Fitting an antibody to the helical surface of EspC

How can an antibody cover a helical surface where acidic and basic side chains crowd around a tryptophan? Burying an aromatic ring is generally favorable, but stripping water from nearby charges has a cost. This is the problem posed by EspC, an excreted virulence factor from Segniliparus. All structures and binding effects here are model predictions, so experiments might disagree.

Target sequence: MKLNTERARQAGREVLTAAEELKSDQTPDSLRSASQRLRGLELSDALSDAATGYEDFLRRFGNELEWLGNTVVSAADVVDMTEEAAKASFDQVDIPV

Starting antibody Fv: VH: EVQLVESGGGLVQPGGSLRLSCAASGYTFSDYGMHWVRQAPGKGLEWIGGILPSSGTTIFSPKFKGRFTISADTSKNTAYLQMNSLRAEDTAVYYCARDLTRFAFAYWGQGTLVTVSS VL: DIQMTQSPSSLSASVGDRVTITCRASSSSDVLLVHWYQQKPGKAPKLLIYSTSKLQSGVPSRFSGSRSGTDFTLTISSLQPEDFATYYCQQNRLPLTFGQGTKVEIK

In silico complex, binder last:
């Protein structure tokens, strides 16, 4: 059976959904709020550093997933268009001899 | 502080090749996508493709796949657009643009003109 | 491929006018986002609105973006002299595509 491009496309969309969730994560903002409430304490700097580090991770990983997911969806679309073109060719020349 | 500077544009004959460079500064080069967008004289904007330097993953408009390639050198903070088999209709100003998020282009270079003279 | 049909192609307006520019997407998607750019002659595009309705840093609040169905709208609430330019929409699904542009001119 032809590779299930529908399964590949769905997997790509799930990756894109995960990328959006990572980019929408507000944990860095929450850590910064906690850091500001603890200003003057040693923990404040640690929370600020953690917020920055986690924000950088979320951005980087989210971007990697976004590019991966779009690549998978695009590849599945190309495969489907190629098979439709081949089927249309057969339909045009399938007159038996 | 984010700066993008295109270079390598100029006059080229049909069938020729040209490599454009986009030198980036003021941010962590590998973390953000870099894209190429062109604009023919008096015309609108046209996306060519992009690269995410951290993974080397490229994405392309189907119109340009096969003739154009995109690469990046993270040691030089530079992205490249290699253009082959150039035609008169490839005459345009070529921009590099940095992705903010979700393929929004927050930072653009000044553009470099490529003229393909028949 | 999703095509963005931008309207009007051009318009004439006076300082202080409310200006509305529309991009219509060729297909519907709940995850489709549109970005808006301003371009002046001889300059690179400048991002105004991203993710349909978010204002880019340093952009005046008279610019706003919205969506209704497949229609995405850029609004300038009170046109200023520096707003005479060409405006482009751009959708975020692969392949990325721009609208054909809307030139905003002095009446």
């Amino acid at each position: 059976m032809k590779l299930n491009t529908e399964r590949a496309r769905q997997a790509g969309r799930e990756v894109l959904t995960a990328a959006e969730e990572l980019k929408s994560d507000q944990t860095p903002d929450s850590l910064r709020s906690a850091s500001q409430r603890l200003r003057g304490l040693e923990l404040s700097d640690a929370l600020s550093d953690a917020a920055t580090g986690y924000e950088d991770f979320l951005r980087r990983f989210g971007n990697e997933l976004e590019w991966l997911g779009n690549t998978v969806v695009s590849a599945a679309d190309v495969v489907d268009m190629t098979e439709e073109a081949a089927k249309a060719s057969f339909d045009q020349v399938d007159i038996p001899v | 502080e984010v700066q993008l500077v295109e270079s390598g544009g100029g006059l080229v004959q049909p069938g020729g090749s040209l490599r454009l460079s986009c030198a980036a500064s003021g941010y962590t080069f590998s973390d953000y996508g870099m894209h190429w967008v062109r604009q023919a004289p008096g015309k609108g904007l046209e996306w060519i493709g992009g690269i995410l330097p951290s993974s080397g993953t490229t994405i392309f408009s189907p119109k340009f796949k096969g003739r154009f390639t995109i690469s990046a050198d993270t040691s030089k903070n530079t992205a490249y657009l290699q253009m082959n088999s150039l035609r008169a209709e490839d005459t345009a100003v070529y921009y590099c643009a940095r992705d903010l998020t979700r393929f929004a282009f927050a930072y653009w270079g000044q553009g470099t003109l490529v003229t393909v003279s028949s | 491929d999703i095509q963005m049909t931008q309207s009007p192609s051009s318009l004439s307006a006076s300082v202080g006018d409310r200006v509305t520019i529309t991009c219509r997407a060729s297909s519907s998607s709940d995850v489709l986002l549109v970005h808006w750019y301003q371009q002046k002659p001889g300059k690179a595009p400048k991002l105004l609105i991203y993710s349909t309705s978010k204002l880019q840093s340093g952009v005046p609040s008279r610019f706003s973006g919205s969506r209704s169905g497949t229609d995405f709208t850029l609004t300038i609430s009170s046109l200023q002299p520096e707003d005479f330019a060409t405006y482009y929409c751009q959708q975020n699904r692969l392949p990325l595509t721009f609208g054909q542009g809307t030139k905003v001119e002095i009446k």

Binder residues carry H: for the heavy chain or L: for the light chain, and target residues have no prefix. Numbering is sequential along each chain. Each trial is compared with the parent, the best design so far.

Trial 1. True or false: H:G50Y, in CDR-H2, weakens predicted binding.

Result: True, it becomes far weaker. H:G50 only grazes W67, and with tyrosine there is no reliable bound arrangement. Glycine probably leaves room that the large ring takes away.

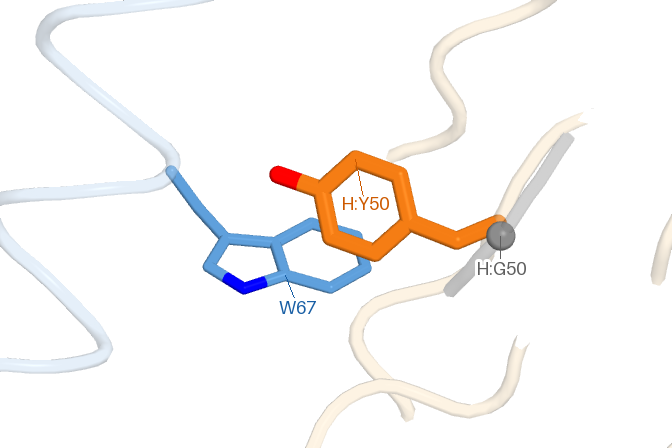
H:G50Y overlaid on the parent's pose, with the old residue gray, the new one orange and target W67 blue. Here and below, any dashes link polar atoms that lie close in one sampled model; the text goes by what most predictions agree on, which may be fewer bonds.

Trial 2. Is H:S54T, in CDR-H2, likely to hurt the interaction?

Result: No, predicted binding stays about the same. Threonine keeps a hydroxyl and the hydrogen bond to E64. Elsewhere, L:L94 gains packing against S74, while H:Y32 loses its hydrogen bond to R59. The parent stands.

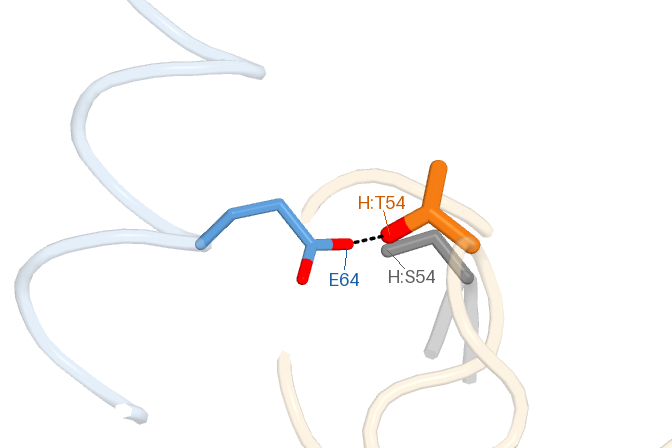
H:S54T shown with target E64.

Trial 3. What is the expected effect of H:S54G on binding?

Result: It is expected to enhance binding, and the variant becomes the parent. Glycine gives up the hydrogen bond to E64 and merely brushes R60, while H:D31 now lies near the similarly charged D56. These contacts do not explain the gain. Perhaps glycine lets the loop relax in a way that serine and threonine cannot.

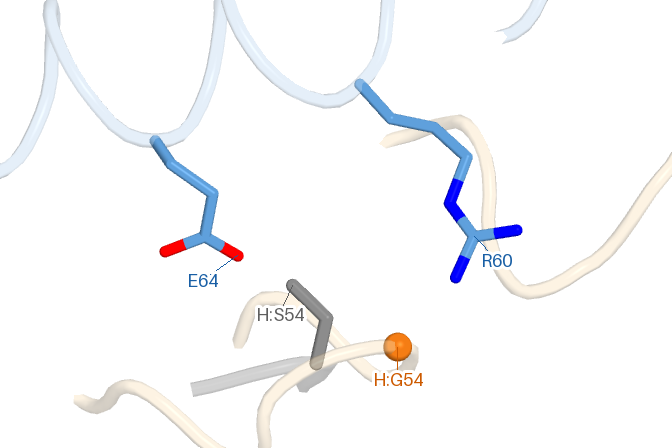
H:S54G shown with target R60 and E64.

Trial 4. Does H:G33M, in CDR-H1, weaken the interaction?

Result: Yes, the predicted loss is large. H:G33 lightly touches W67, and the methionine variant cannot be placed confidently on the target. A long side chain may crowd the tryptophan.

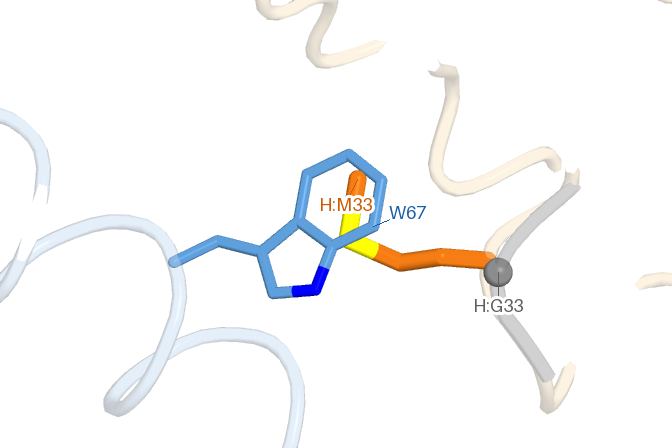
H:G33M shown with target W67.

Trial 5. True or false: H:D99Y, in CDR-H3, weakens predicted binding.

Result: True, and severely. The aspartate makes only glancing contact with W67, and tyrosine leaves the complex uncertain. Added bulk or loss of the carboxylate could be responsible.

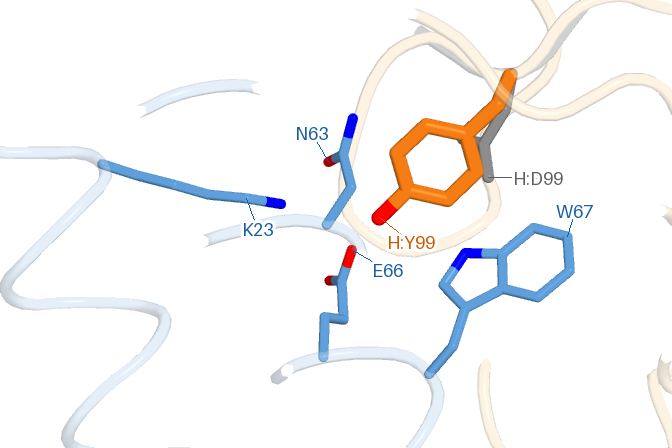
H:D99Y overlaid on the parent's pose, with target K23, N63, E66 and W67.

Trial 6. Is H:D99I likely to hurt the interaction?

Result: Yes, it is predicted to hurt greatly. Although hydrocarbon generally suits a neighbor like W67, no dependable pose emerges. With both tyrosine and isoleucine faring badly, this position may need a compact polar group.

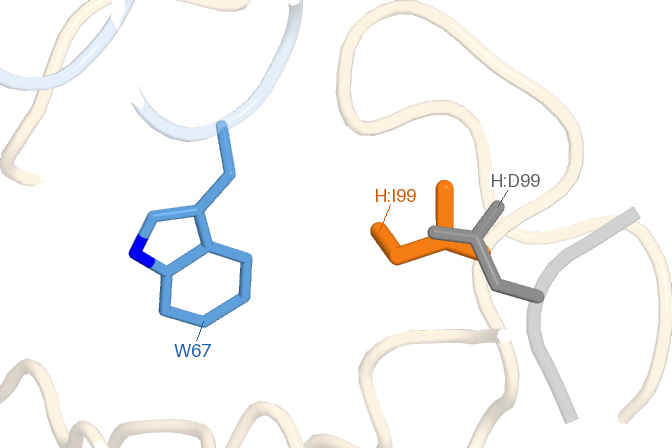
H:D99I shown with target W67.

Trial 7. What effect should H:G50Q have on binding?

Result: It is expected to diminish binding sharply. Glycine's light contact with W67 gives way to an uncertain complex. Flexible, polar glutamine fares as badly as tyrosine, suggesting that the difficulty is space.

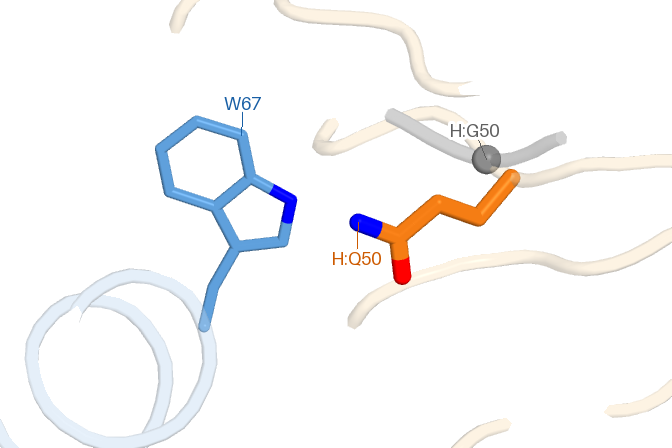
H:G50Q shown with target W67.

Trial 8. Does H:S30Y, in CDR-H1, weaken the interaction?

Result: No, the modelled interaction is essentially unaffected. Serine scarcely reaches R60, whereas tyrosine rests against it. Aromatic rings can pair well with arginine, but this contact brings no clear advantage and is not kept.

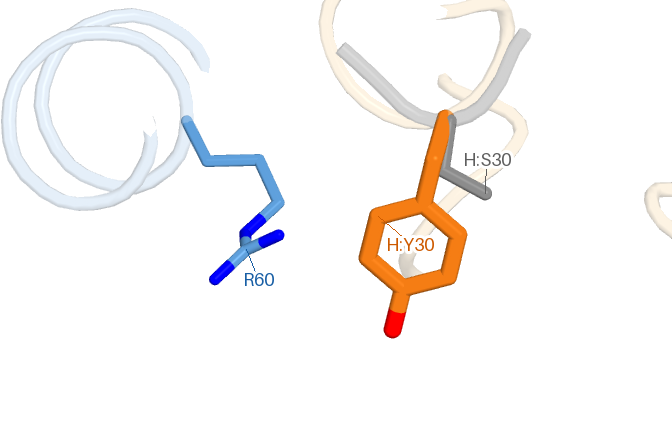
H:S30Y shown with target R60.

Trial 9. True or false: H:S30F weakens predicted binding.

Result: False; it barely shifts, and serine stays. Phenylalanine also lies against R60. With or without a hydroxyl, a ring here seems tolerated but unrewarded.

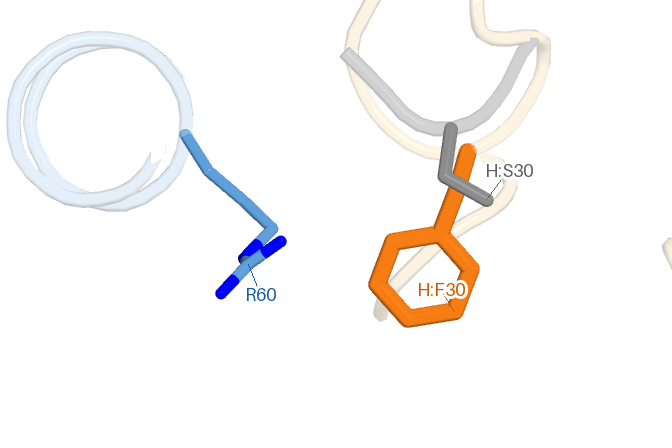
H:S30F shown with target R60.

Trial 10. Is H:G33T likely to hurt the interaction?

Result: Yes, predicted binding falls steeply. Threonine is smaller and more polar than methionine, yet it too yields no convincing complex. This spot beside W67 probably needs glycine's small size or backbone freedom.

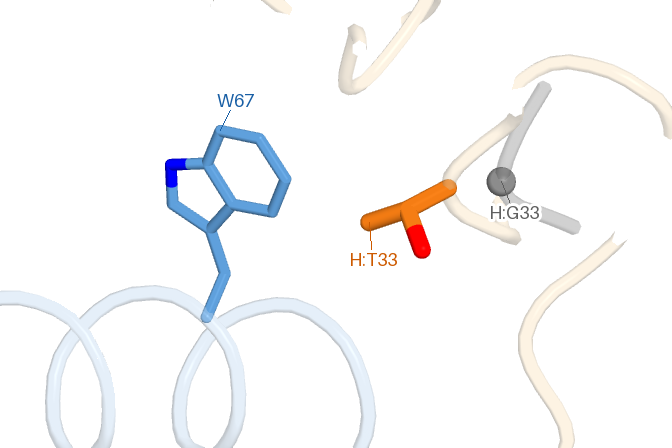
H:G33T shown with target W67.

Trial 11. What is the expected effect of L:L94P, in CDR-L3?

Result: It is expected to diminish binding. Leucine packs against N70, while the proline variant has no trustworthy placement. Proline shortens the side chain's reach, removes the backbone NH and constrains the loop, any of which could matter.

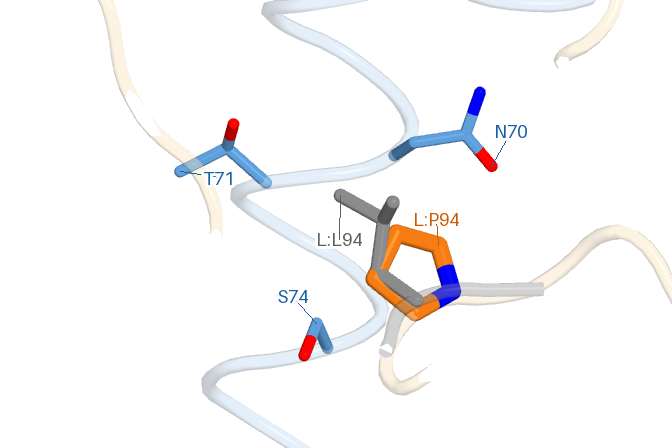
L:L94P shown with target N70, T71 and S74.

Trial 12. Does L:R93L, in CDR-L3, weaken the interaction?

Result: No, the predicted interaction tightens greatly, making this the new parent. Arginine forms a salt bridge with D77, whereas leucine only skims N70, S74 and D77. Farther away, H:R102 gains packing against E66, and H:D99 comes near that same acid. H:D31 now packs against D56 and loses its salt bridge with R59. Leucine's own contacts hardly explain the gain; removing the long, charged arginine may let the whole antibody settle differently.

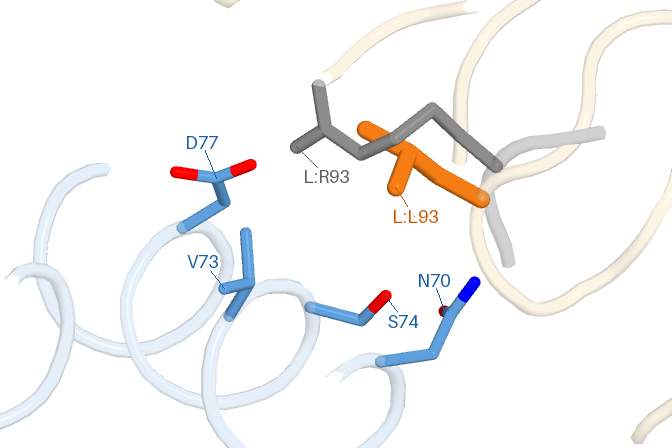
L:R93L shown with target N70, V73, S74 and D77.

Trial 13. True or false: on this new parent, H:D99I weakens predicted binding.

Result: True, it again becomes far weaker. Isoleucine removes a negative charge near E66, yet no reliable complex results. Whatever aspartate supplies, perhaps support for the shape of CDR-H3, appears to outweigh that repulsion.

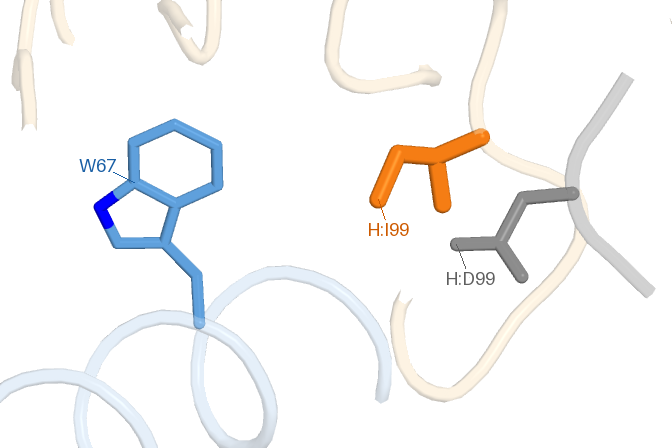
H:D99I shown with target W67.

Trial 14. Is H:S55N, in CDR-H2, likely to hurt the interaction?

Result: Yes, weaker binding is predicted. Serine hydrogen-bonds to E64, but asparagine hardly meets it, and H:T57 loses its bond to E64 too. H:D31 trades its packing against D56 for a renewed salt bridge with R59. The short hydroxyl seems better placed to hold this loop against the glutamate.

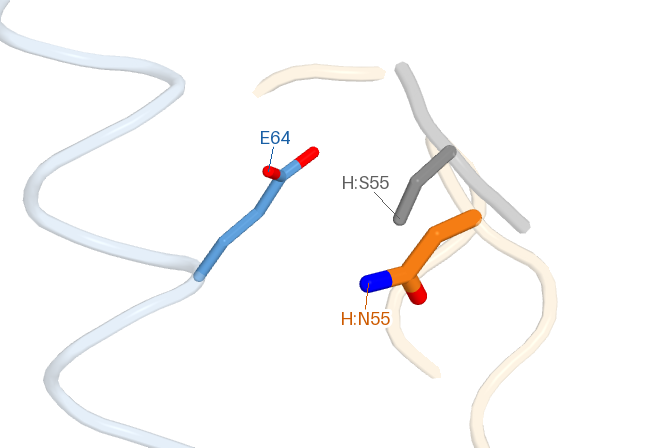
H:S55N shown with target E64.

Trial 15. What effect should H:D31N, in CDR-H1, have on binding?

Result: It is expected to enhance binding, and the substitution is carried forward. Aspartate forms a salt bridge with R60 but sits close to negative D56. Asparagine hydrogen-bonds to both, keeping the packing against D56 and R59 and the backbone hydrogen bond with N63. Elsewhere, L:D30 loses packing against R13. A neutral amide, both donor and acceptor, probably helps by relieving repulsion while still engaging each charge.

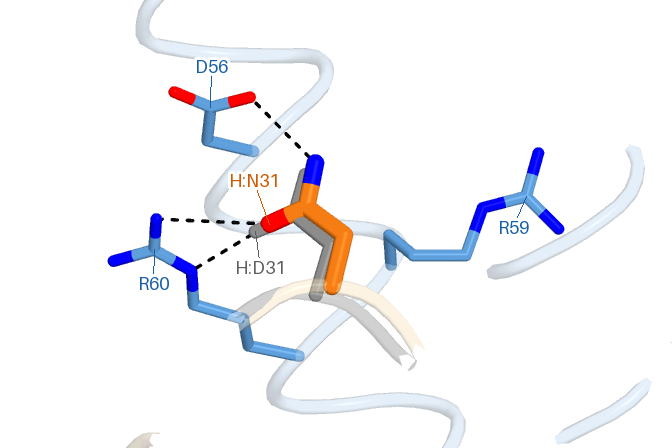
H:D31N shown with target D56, R59 and R60.

Trial 16. Does L:D30G, in CDR-L1, weaken the interaction?

Result: No, computed binding is essentially unchanged, and the parent is retained. Glycine loses the salt bridge with R13 and makes no lasting target contact. The bridge between H:R102 and E66 also disappears. These charge pairs may contribute little once the cost of displacing water is paid.

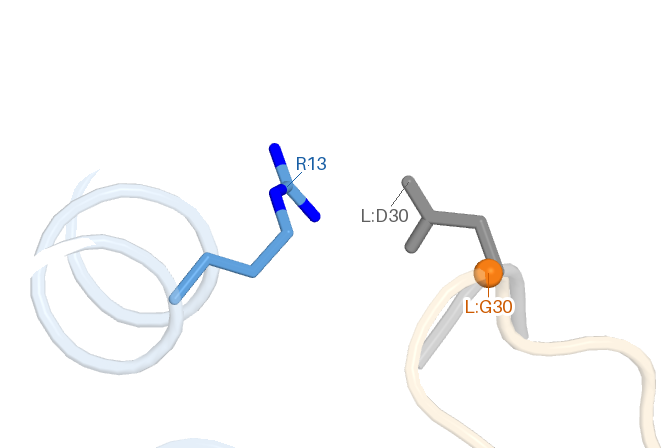
L:D30G shown with target R13.

The best design overall carries H:D31N/H:S54G/L:R93L. It is predicted to bind far better than the start, with moderate confidence in its modelled interface.

Final sequence: VH: EVQLVESGGGLVQPGGSLRLSCAASGYTFSNYGMHWVRQAPGKGLEWIGGILPGSGTTIFSPKFKGRFTISADTSKNTAYLQMNSLRAEDTAVYYCARDLTRFAFAYWGQGTLVTVSS VL: DIQMTQSPSSLSASVGDRVTITCRASSSSDVLLVHWYQQKPGKAPKLLIYSTSKLQSGVPSRFSGSRSGTDFTLTISSLQPEDFATYYCQQNLLPLTFGQGTKVEIK

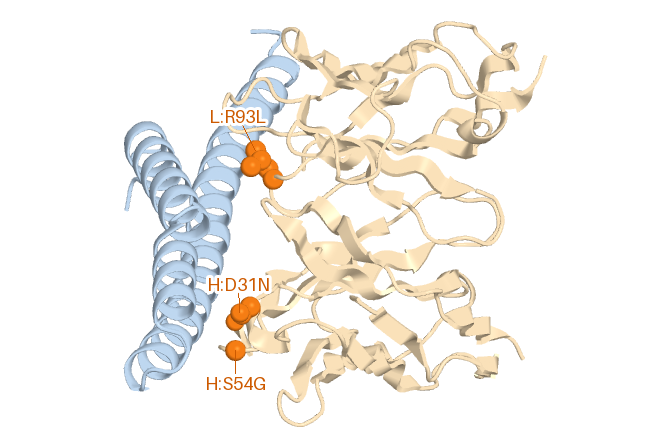
The final complex, with the target pale blue, the binder pale orange and the substituted side chains as orange spheres.

What does this target want from a binder? The predictions favor aromatic and aliphatic packing around W67 from H:H35, H:L52, H:I59 and H:F103, with glycine kept at H:G33 and H:G50. Around that center, they favor a neutral amide at H:N31 facing D56 and R60, and short hydroxyl side chains at H:S55 and H:T57 facing E64. H:T101 and H:R102 engage E66, while L:L94 packs against N70 and T71. Glycine at H:G54 and leucine at L:L93 are preferred even though each gives up a polar contact.

The predictions argue against enlarging the glycines beside W67, replacing H:D99 with a bulky hydrophobic residue, swapping the hydroxyl of H:S55 for an amide, or putting proline at L:L94. An extra ring against R60 offers little, and a salt bridge alone is no reason to keep a charged residue.